# A helical minibinder against nuclear transport factor 2

The starting design was an 80-residue helical minibinder set against nuclear transport factor 2 from Peronosporaceae. Every structure and binding outcome described here was computed rather than measured.

Target sequence: MSAEDVAKAFVQHYYTTFDTNRAGLASLYQDVSNLSWEGQMQTGQQAIVAKLQGLPAVRHEFPTVDIQPSTSGNAMIIFVQGKMQIEDNNPIQFTQVFQLVAHQPGQYYIHNDVFRLQYG

Starting design: GPAGLVSPGENRERLREYDALRDRLRELYELMQHMSPEEREEYAAEARRVYDEAKAIAKVHKPSRRASQENIRLLMATSA

The binder engaged the target through its second and third helices. On helix 2, Arg48 and Lys55 formed salt bridges with Glu87 and Asp88 of a target loop, while Tyr51 and Lys55 hydrogen-bonded to that loop's Asn89.

Helix 3 supplied most of the nonpolar contact. Its Met76 lay against the target's Trp37, Leu55, Pro56, Ile86 and Leu117, flanked by the binder's Ile72 and Leu75. Earlier in the helix, Gln69 and Arg73 reached toward the target's C-terminal residues, and the binder's tail ran past target Lys51 and Gly54.

## Y51F/K55V

The verdict on Y51F/K55V was a predicted loss of binding relative to the starting design, the first incumbent. Both hydrogen bonds to target Asn89 disappeared, as did the salt bridge to Asp88, and the new side chains only grazed Asn89. Nonpolar groups probably had little to offer this polar loop, although the two replacements could not be judged separately.

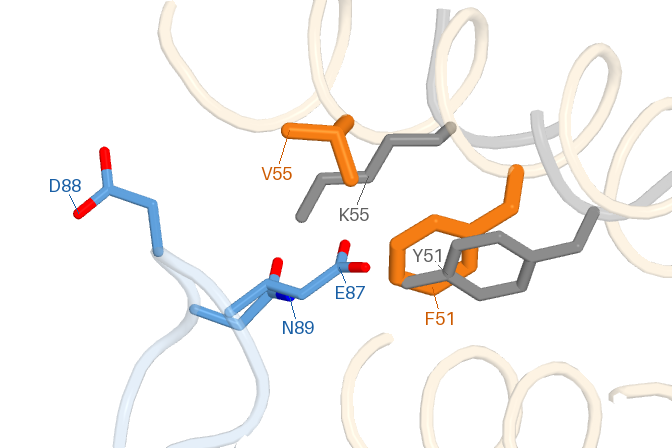
Y51F/K55V beside target Glu87, Asp88 and Asn89, with old side chains in gray, new ones in orange and target residues in blue. These views use one predicted model apiece and draw its polar contacts as dashes; the description keeps to bonds found in a majority of the models.

## L75Y/M76V

The binder with L75Y/M76V was predicted to be far weaker than the incumbent. Tyr75 kept leucine's contact with target Pro56 and added a hydrogen bond to Glu87. Val76, however, retained only Trp37 and Ile86 of methionine's partners. A short, branched side chain plausibly could not span a patch suited to a long, flexible one, though Tyr75 may have shared the cost.

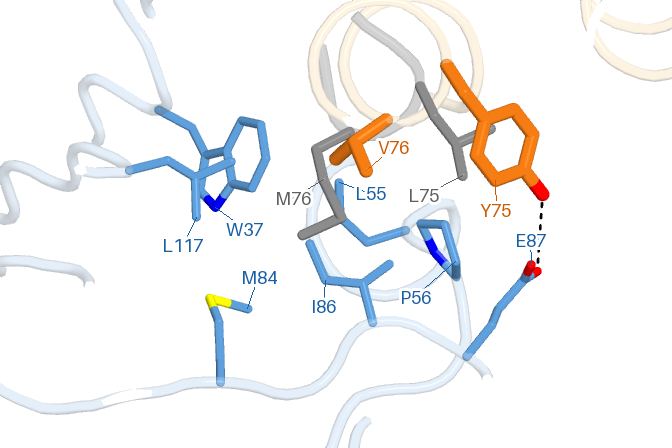
L75Y/M76V among target Trp37, Leu55, Pro56, Ile86, Glu87 and Leu117.

## Q69E/A77K

Introducing Q69E/A77K left the modelled affinity about the same, and the incumbent stayed. Glu69, close to glutamine in shape, preserved the contact with target Ile92 and the hydrogen bond to the Gly120 backbone, and also met Tyr119. Lys77 lost alanine's backbone hydrogen bond to target Lys51 and merely brushed Trp37, Glu38 and Gln40.

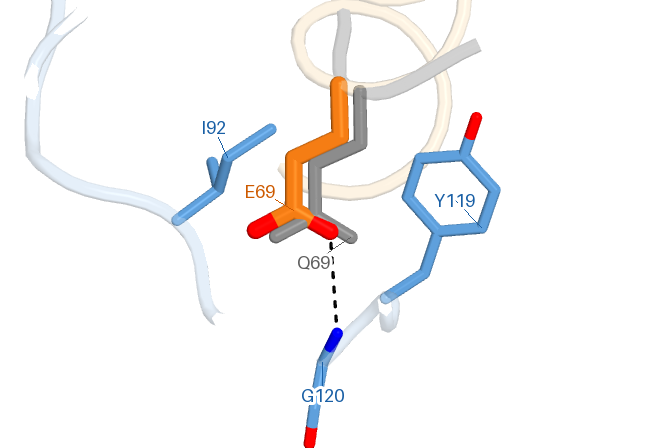
Q69E near target Ile92, Tyr119 and Gly120.

## A45I/A77Y

When A45I/A77Y was tried, predicted binding rose, and the variant became the incumbent. Position 45 made no lasting target contact as either residue. Tyr77 exchanged the backbone bond to target Lys51 for packing against Trp37 and Glu38, with a hydrogen bond to the latter. Elsewhere, binder Lys59 gained a salt bridge to Asp88, while Arg73 stopped packing against Glu38.

A ring with a polar tip suits neighbouring aromatic and acidic residues, so Tyr77 offered the likelier explanation, but its effect was not isolated.

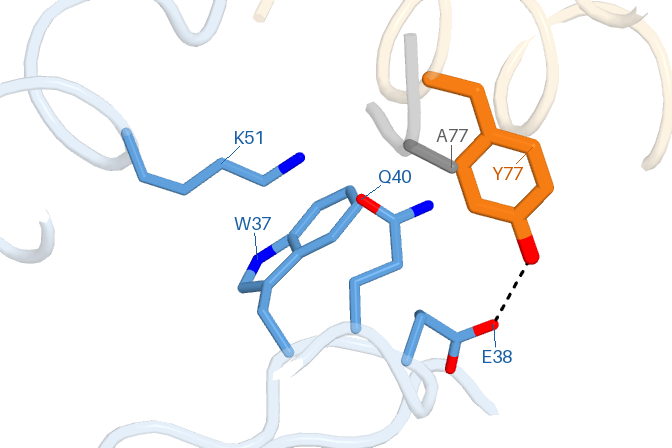
A77Y beside target Trp37, Glu38, Gln40 and Lys51.

## K59H/I72W

The K59H/I72W change badly hurt predicted binding. In the incumbent, Lys59 paired with target Asp88, and Ile72 rested on Ile86 and Asn89. The variant could not be placed reliably on the target, so its contacts were unknown. Histidine is shorter than lysine and usually uncharged, and tryptophan may have crowded the space isoleucine filled; either could have mattered.

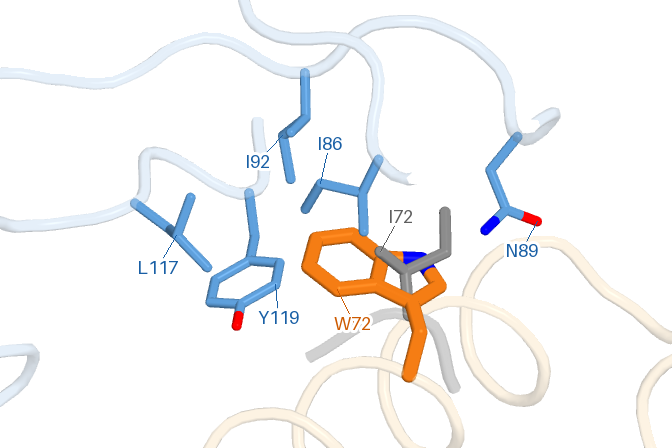
I72W among target Ile86, Asn89, Ile92, Leu117 and Tyr119.

## R73E/S79V

For R73E/S79V, computed binding was much lower. Arg73 had lain along target Leu117 and Tyr119, and Ser79 against Pro56, but no dependable arrangement emerged for the variant. Glutamate shortened the side chain and put negative charge near the target's Glu38, a possible liability that could not be separated from the effect of Val79.

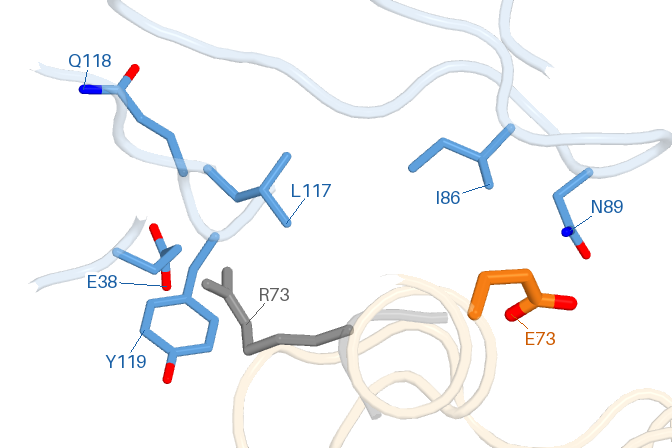
R73E, with the variant laid onto the earlier design's pose, near target Glu38, Leu117 and Tyr119.

## R65L/R73F

R65L/R73F was judged an impaired binder in the prediction. Leu65 gave up arginine's faint contact with target Gly120. Phe73 kept Leu117 and Tyr119 and reached Ile92, but binder Gln69 lost its own contact with Ile92. The ring may therefore have taken over a neighbour's packing more than it added any.

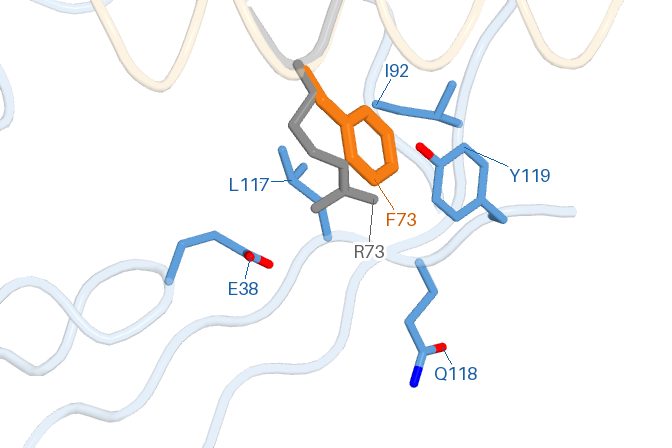
R73F near target Glu38, Ile92, Leu117 and Tyr119.

## I72L/L75F

With I72L/L75F, the binder was expected to be much weaker than the incumbent. Leu72 still met target Ile86 and Asn89, and Phe75 added Glu87 to the existing Pro56 contact. Binder Met76 lost touch with target Leu55, hinting at a disturbed fit, but these modest shifts did not explain so large a decline.

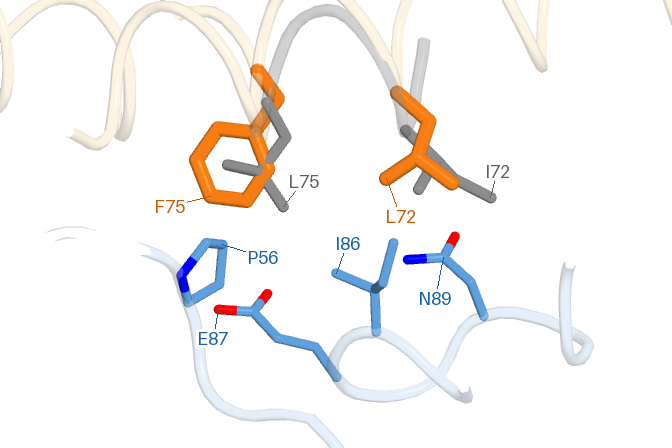
I72L/L75F against target Pro56, Ile86, Glu87 and Asn89.

## K55E/Y77E

Introducing K55E/Y77E sharply lowered the predicted affinity. Glu55 lost the salt bridge to target Asp88 and the hydrogen bond to Asn89. Glu77 abandoned tyrosine's contacts with Trp37 and Glu38 and only skimmed Gln40. Each replacement put an acid where the former side chain had engaged a target acid, so repulsion may have compounded the lost interactions.

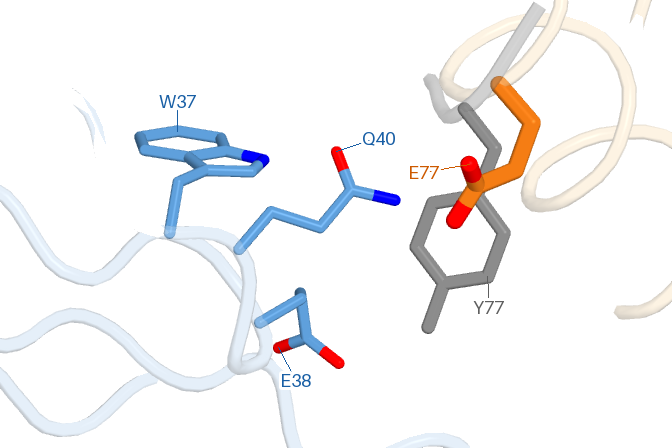
Y77E beside target Trp37, Glu38 and Gln40.

## Y29P/A80Q

With Y29P/A80Q in place, modelled binding dropped. Tyr29, in binder helix 1, had lightly touched target Gln40; proline, which tends to disrupt helices, made no persistent contact. Ala80 had nestled against target Lys51, Gly54 and Leu55, whereas glutamine only brushed Ala50 and Gly54.

Binder Tyr77 also shifted toward Gln40, losing Trp37 and its hydrogen bond to Glu38, and the Lys59 salt bridge broke. The effects thus extended beyond the replaced positions.

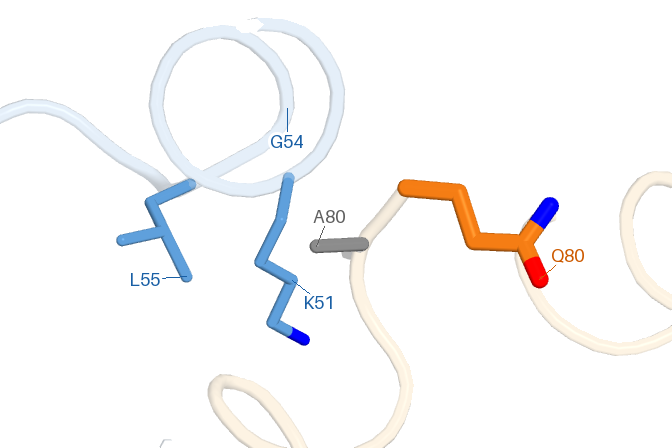
A80Q near target Lys51, Gly54 and Leu55.

## Y29R

The Y29R change hurt predicted binding on its own. Arginine lost tyrosine's light contact with target Gln40, and binder Tyr77 again moved from Trp37 and Glu38 toward Gln40. Binder Arg73 also came close to the like-charged target Arg116. Tyr29 thus appeared to matter more than its direct contact suggested, perhaps by holding Tyr77 in position.

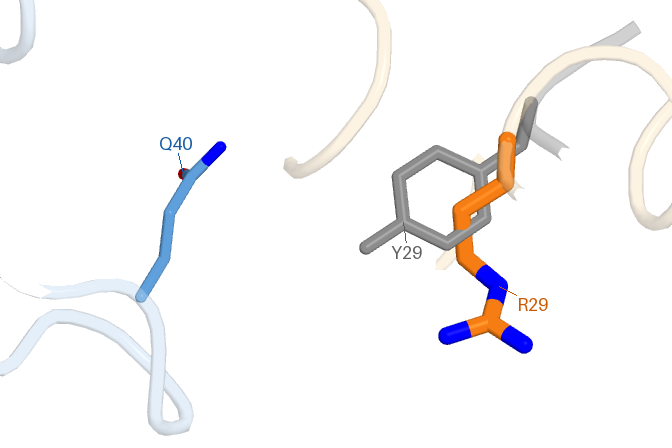
Y29R near target Gln40.

## K55T

For K55T, computed binding was lower. Threonine made no sustained target contact, forfeiting the salt bridge to Asp88 and the hydrogen bond to Asn89. This single replacement suggested that polarity alone was insufficient: the position seemed to need lysine's reach and positive charge.

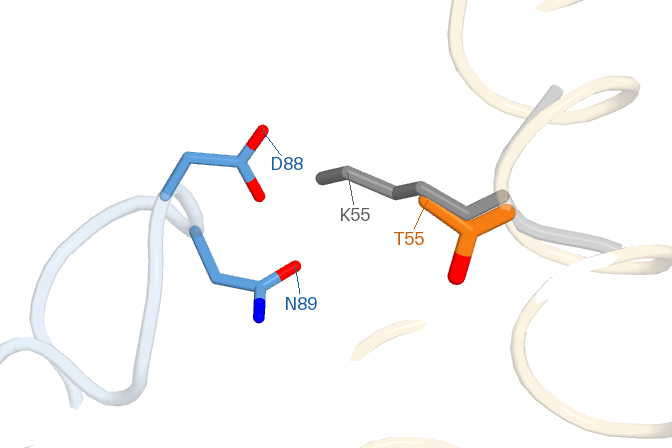
K55T opposite target Asp88 and Asn89.

## Y29T/Q69W

The computed verdict on Y29T/Q69W was a severely impaired binder. Tyr29 had grazed target Gln40, while Gln69 had packed against Ile92 and bonded to the Gly120 backbone. The variant's placement was too uncertain for new contacts to be read. Since replacing Tyr29 had already proved costly, the result could not be pinned on tryptophan.

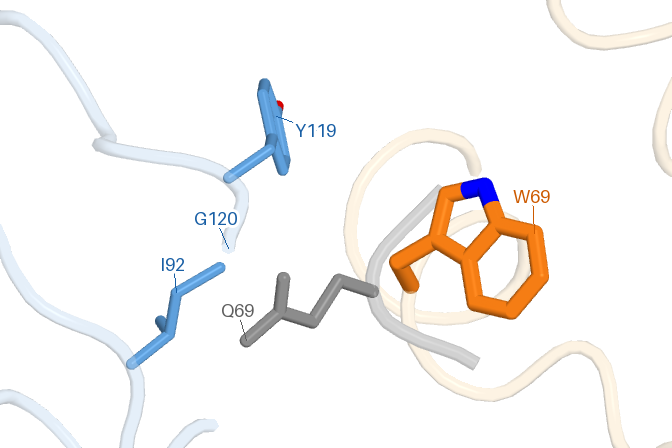
Q69W, as part of Y29T/Q69W, near target Ile92, Tyr119 and Gly120.

## Y29N/A80L

The binder with Y29N/A80L was modelled as far weaker than the incumbent. Asn29 had no stable target partner, and Leu80 kept Lys51 but lost Gly54 and Leu55. Binder Tyr77 once more left target Trp37, and Ser79 left Pro56. The pattern again fitted a supporting role for Tyr29, although leucine may also have been too long for the tail's position.

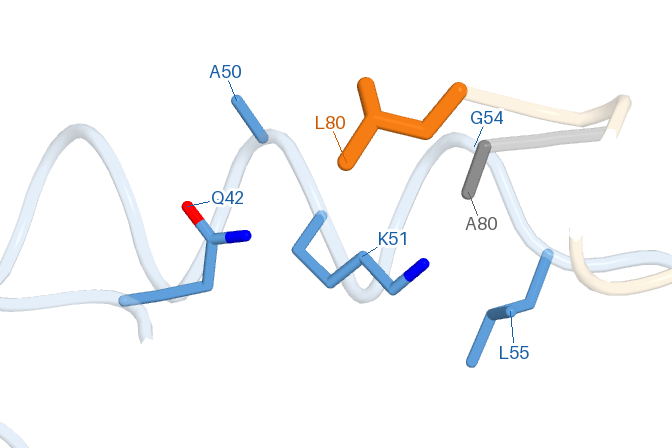
A80L near target Ala50, Lys51, Gly54 and Leu55.

## M76A/Y77A

Introducing M76A/Y77A lowered the expected affinity. Ala76 retained target Trp37 but no longer reached Leu55, Pro56 or Ile86. Ala77 traded tyrosine's contacts with Trp37 and Glu38 for a backbone hydrogen bond to Gln40, and the Lys59 salt bridge was lost. Removing both large side chains presumably left the target's hydrophobic surface poorly covered.

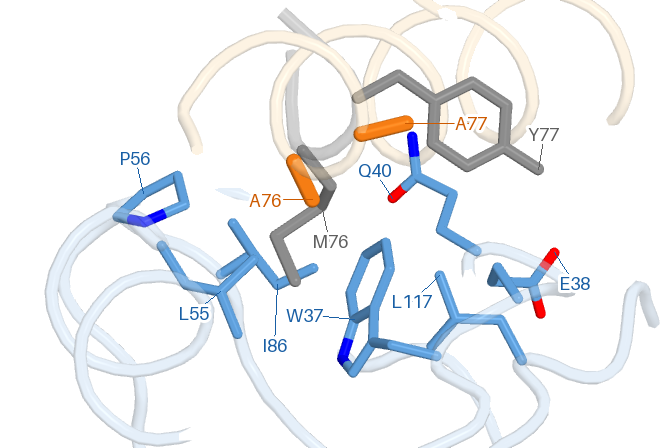
M76A/Y77A facing target Trp37, Glu38, Gln40, Leu55, Pro56 and Ile86.

## K55S/M76I

When K55S/M76I was tried, predicted binding fell steeply. Serine, like threonine, engaged neither Asp88 nor Asn89 of the target. Ile76 kept Pro56 and Ile86 but lost Trp37 and Leu55, and binder Tyr77 also lost Trp37. Isoleucine is hydrophobic and similar to methionine in size, so its narrower coverage suggested that shape mattered, though Ser55 probably contributed to the decline.

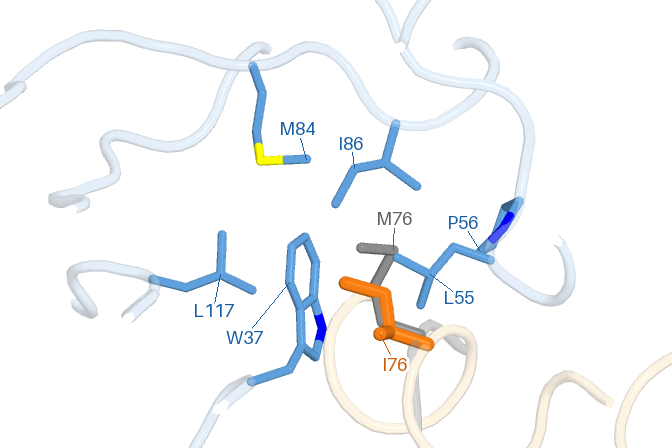
M76I among target Trp37, Leu55, Pro56 and Ile86.

## E46R/A80V

The E46R/A80V change helped predicted binding, and this variant became the incumbent. The contacts did not show why. Position 46 stayed clear of the target, and Val80 only grazed Gly54, where alanine had packed against Lys51, Gly54 and Leu55. A more positive binder might have suited the target's acidic loop, but neither replacement was tested alone.

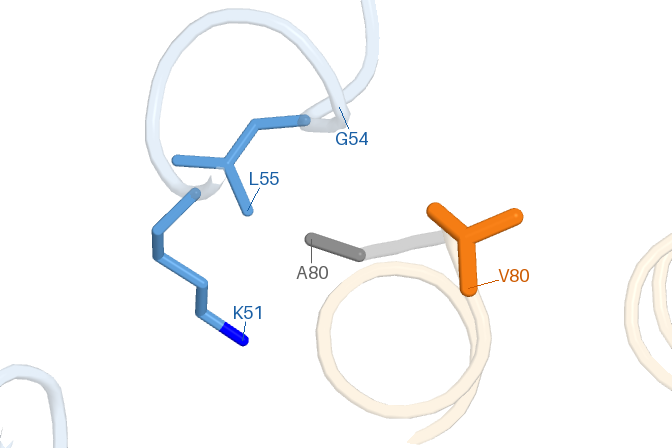
A80V near target Lys51, Gly54 and Leu55.

## Q69W

For Q69W alone, computed binding was higher, and the replacement was kept. Gln69 had packed against target Ile92 and Tyr119 and bonded to the Gly120 backbone. Tryptophan retained both packing partners, added Leu117 and Gln118, and bonded to the Gln118 backbone instead. Binder Arg66 gained contact with Tyr119 as Arg73 lost it, and Arg65 left Gly120.

The indole probably suited this site by combining a broad nonpolar face with a hydrogen-bond donor. The earlier collapse of Y29T/Q69W may therefore have reflected Thr29, although the backgrounds also differed at positions 46 and 80.

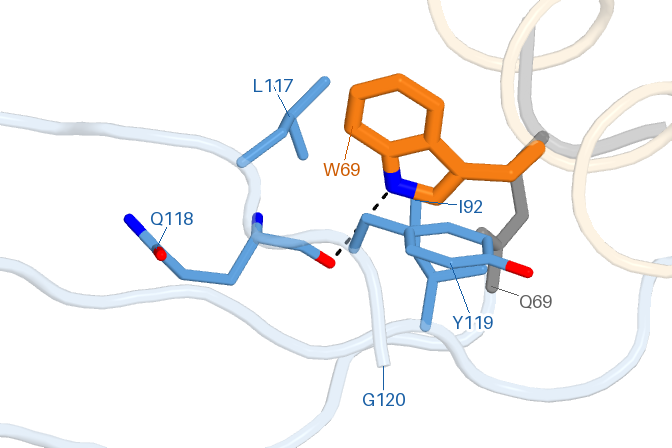
Q69W against target Ile92, Leu117, Gln118, Tyr119 and Gly120.

## The final design

The best design carried A45I/E46R/Q69W/A77Y/A80V and was predicted to bind far better than the start, with a confidently modelled interface. In this complex, binder Tyr29 hydrogen-bonded to target Gln40, and Val80 formed a backbone hydrogen bond with target Gly54.

Final design: GPAGLVSPGENRERLREYDALRDRLRELYELMQHMSPEEREEYAIRARRVYDEAKAIAKVHKPSRRASWENIRLLMYTSV

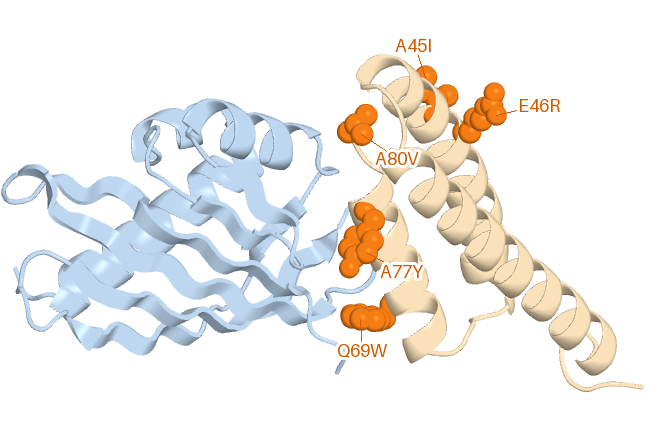
The whole final complex, with the target in pale blue, the binder in pale orange and side chains that differ from the start as orange spheres.

## What the target wanted from a binder

The predictions favored a hydrophobic helix 3 with a polar anchor on helix 2. At the centre they preferred long, flexible Met76 over the target's Trp37, Leu55, Pro56 and Ile86, flanked by aliphatic Ile72 and Leu75. Aromatic side chains with hydrogen-bond donors suited the ends: Trp69 over target Ile92 and Leu117 through Tyr119, and Tyr77 against Trp37 and Glu38.

Facing the target's Glu87, Asp88 and Asn89, the favored designs kept long, positive side chains at binder positions 48, 55 and 59, together with the hydroxyl of Tyr51. They also kept Arg73, a small residue at 80, and Tyr29, whose every replacement accompanied weaker predicted binding.

The predictions argued most directly against shortening Lys55 or replacing Tyr29. On the evidence of paired replacements, they also disfavored acids at binder positions 55, 73 and 77, small or branched residues at 76, and aromatic rings at 72, 73 and 75.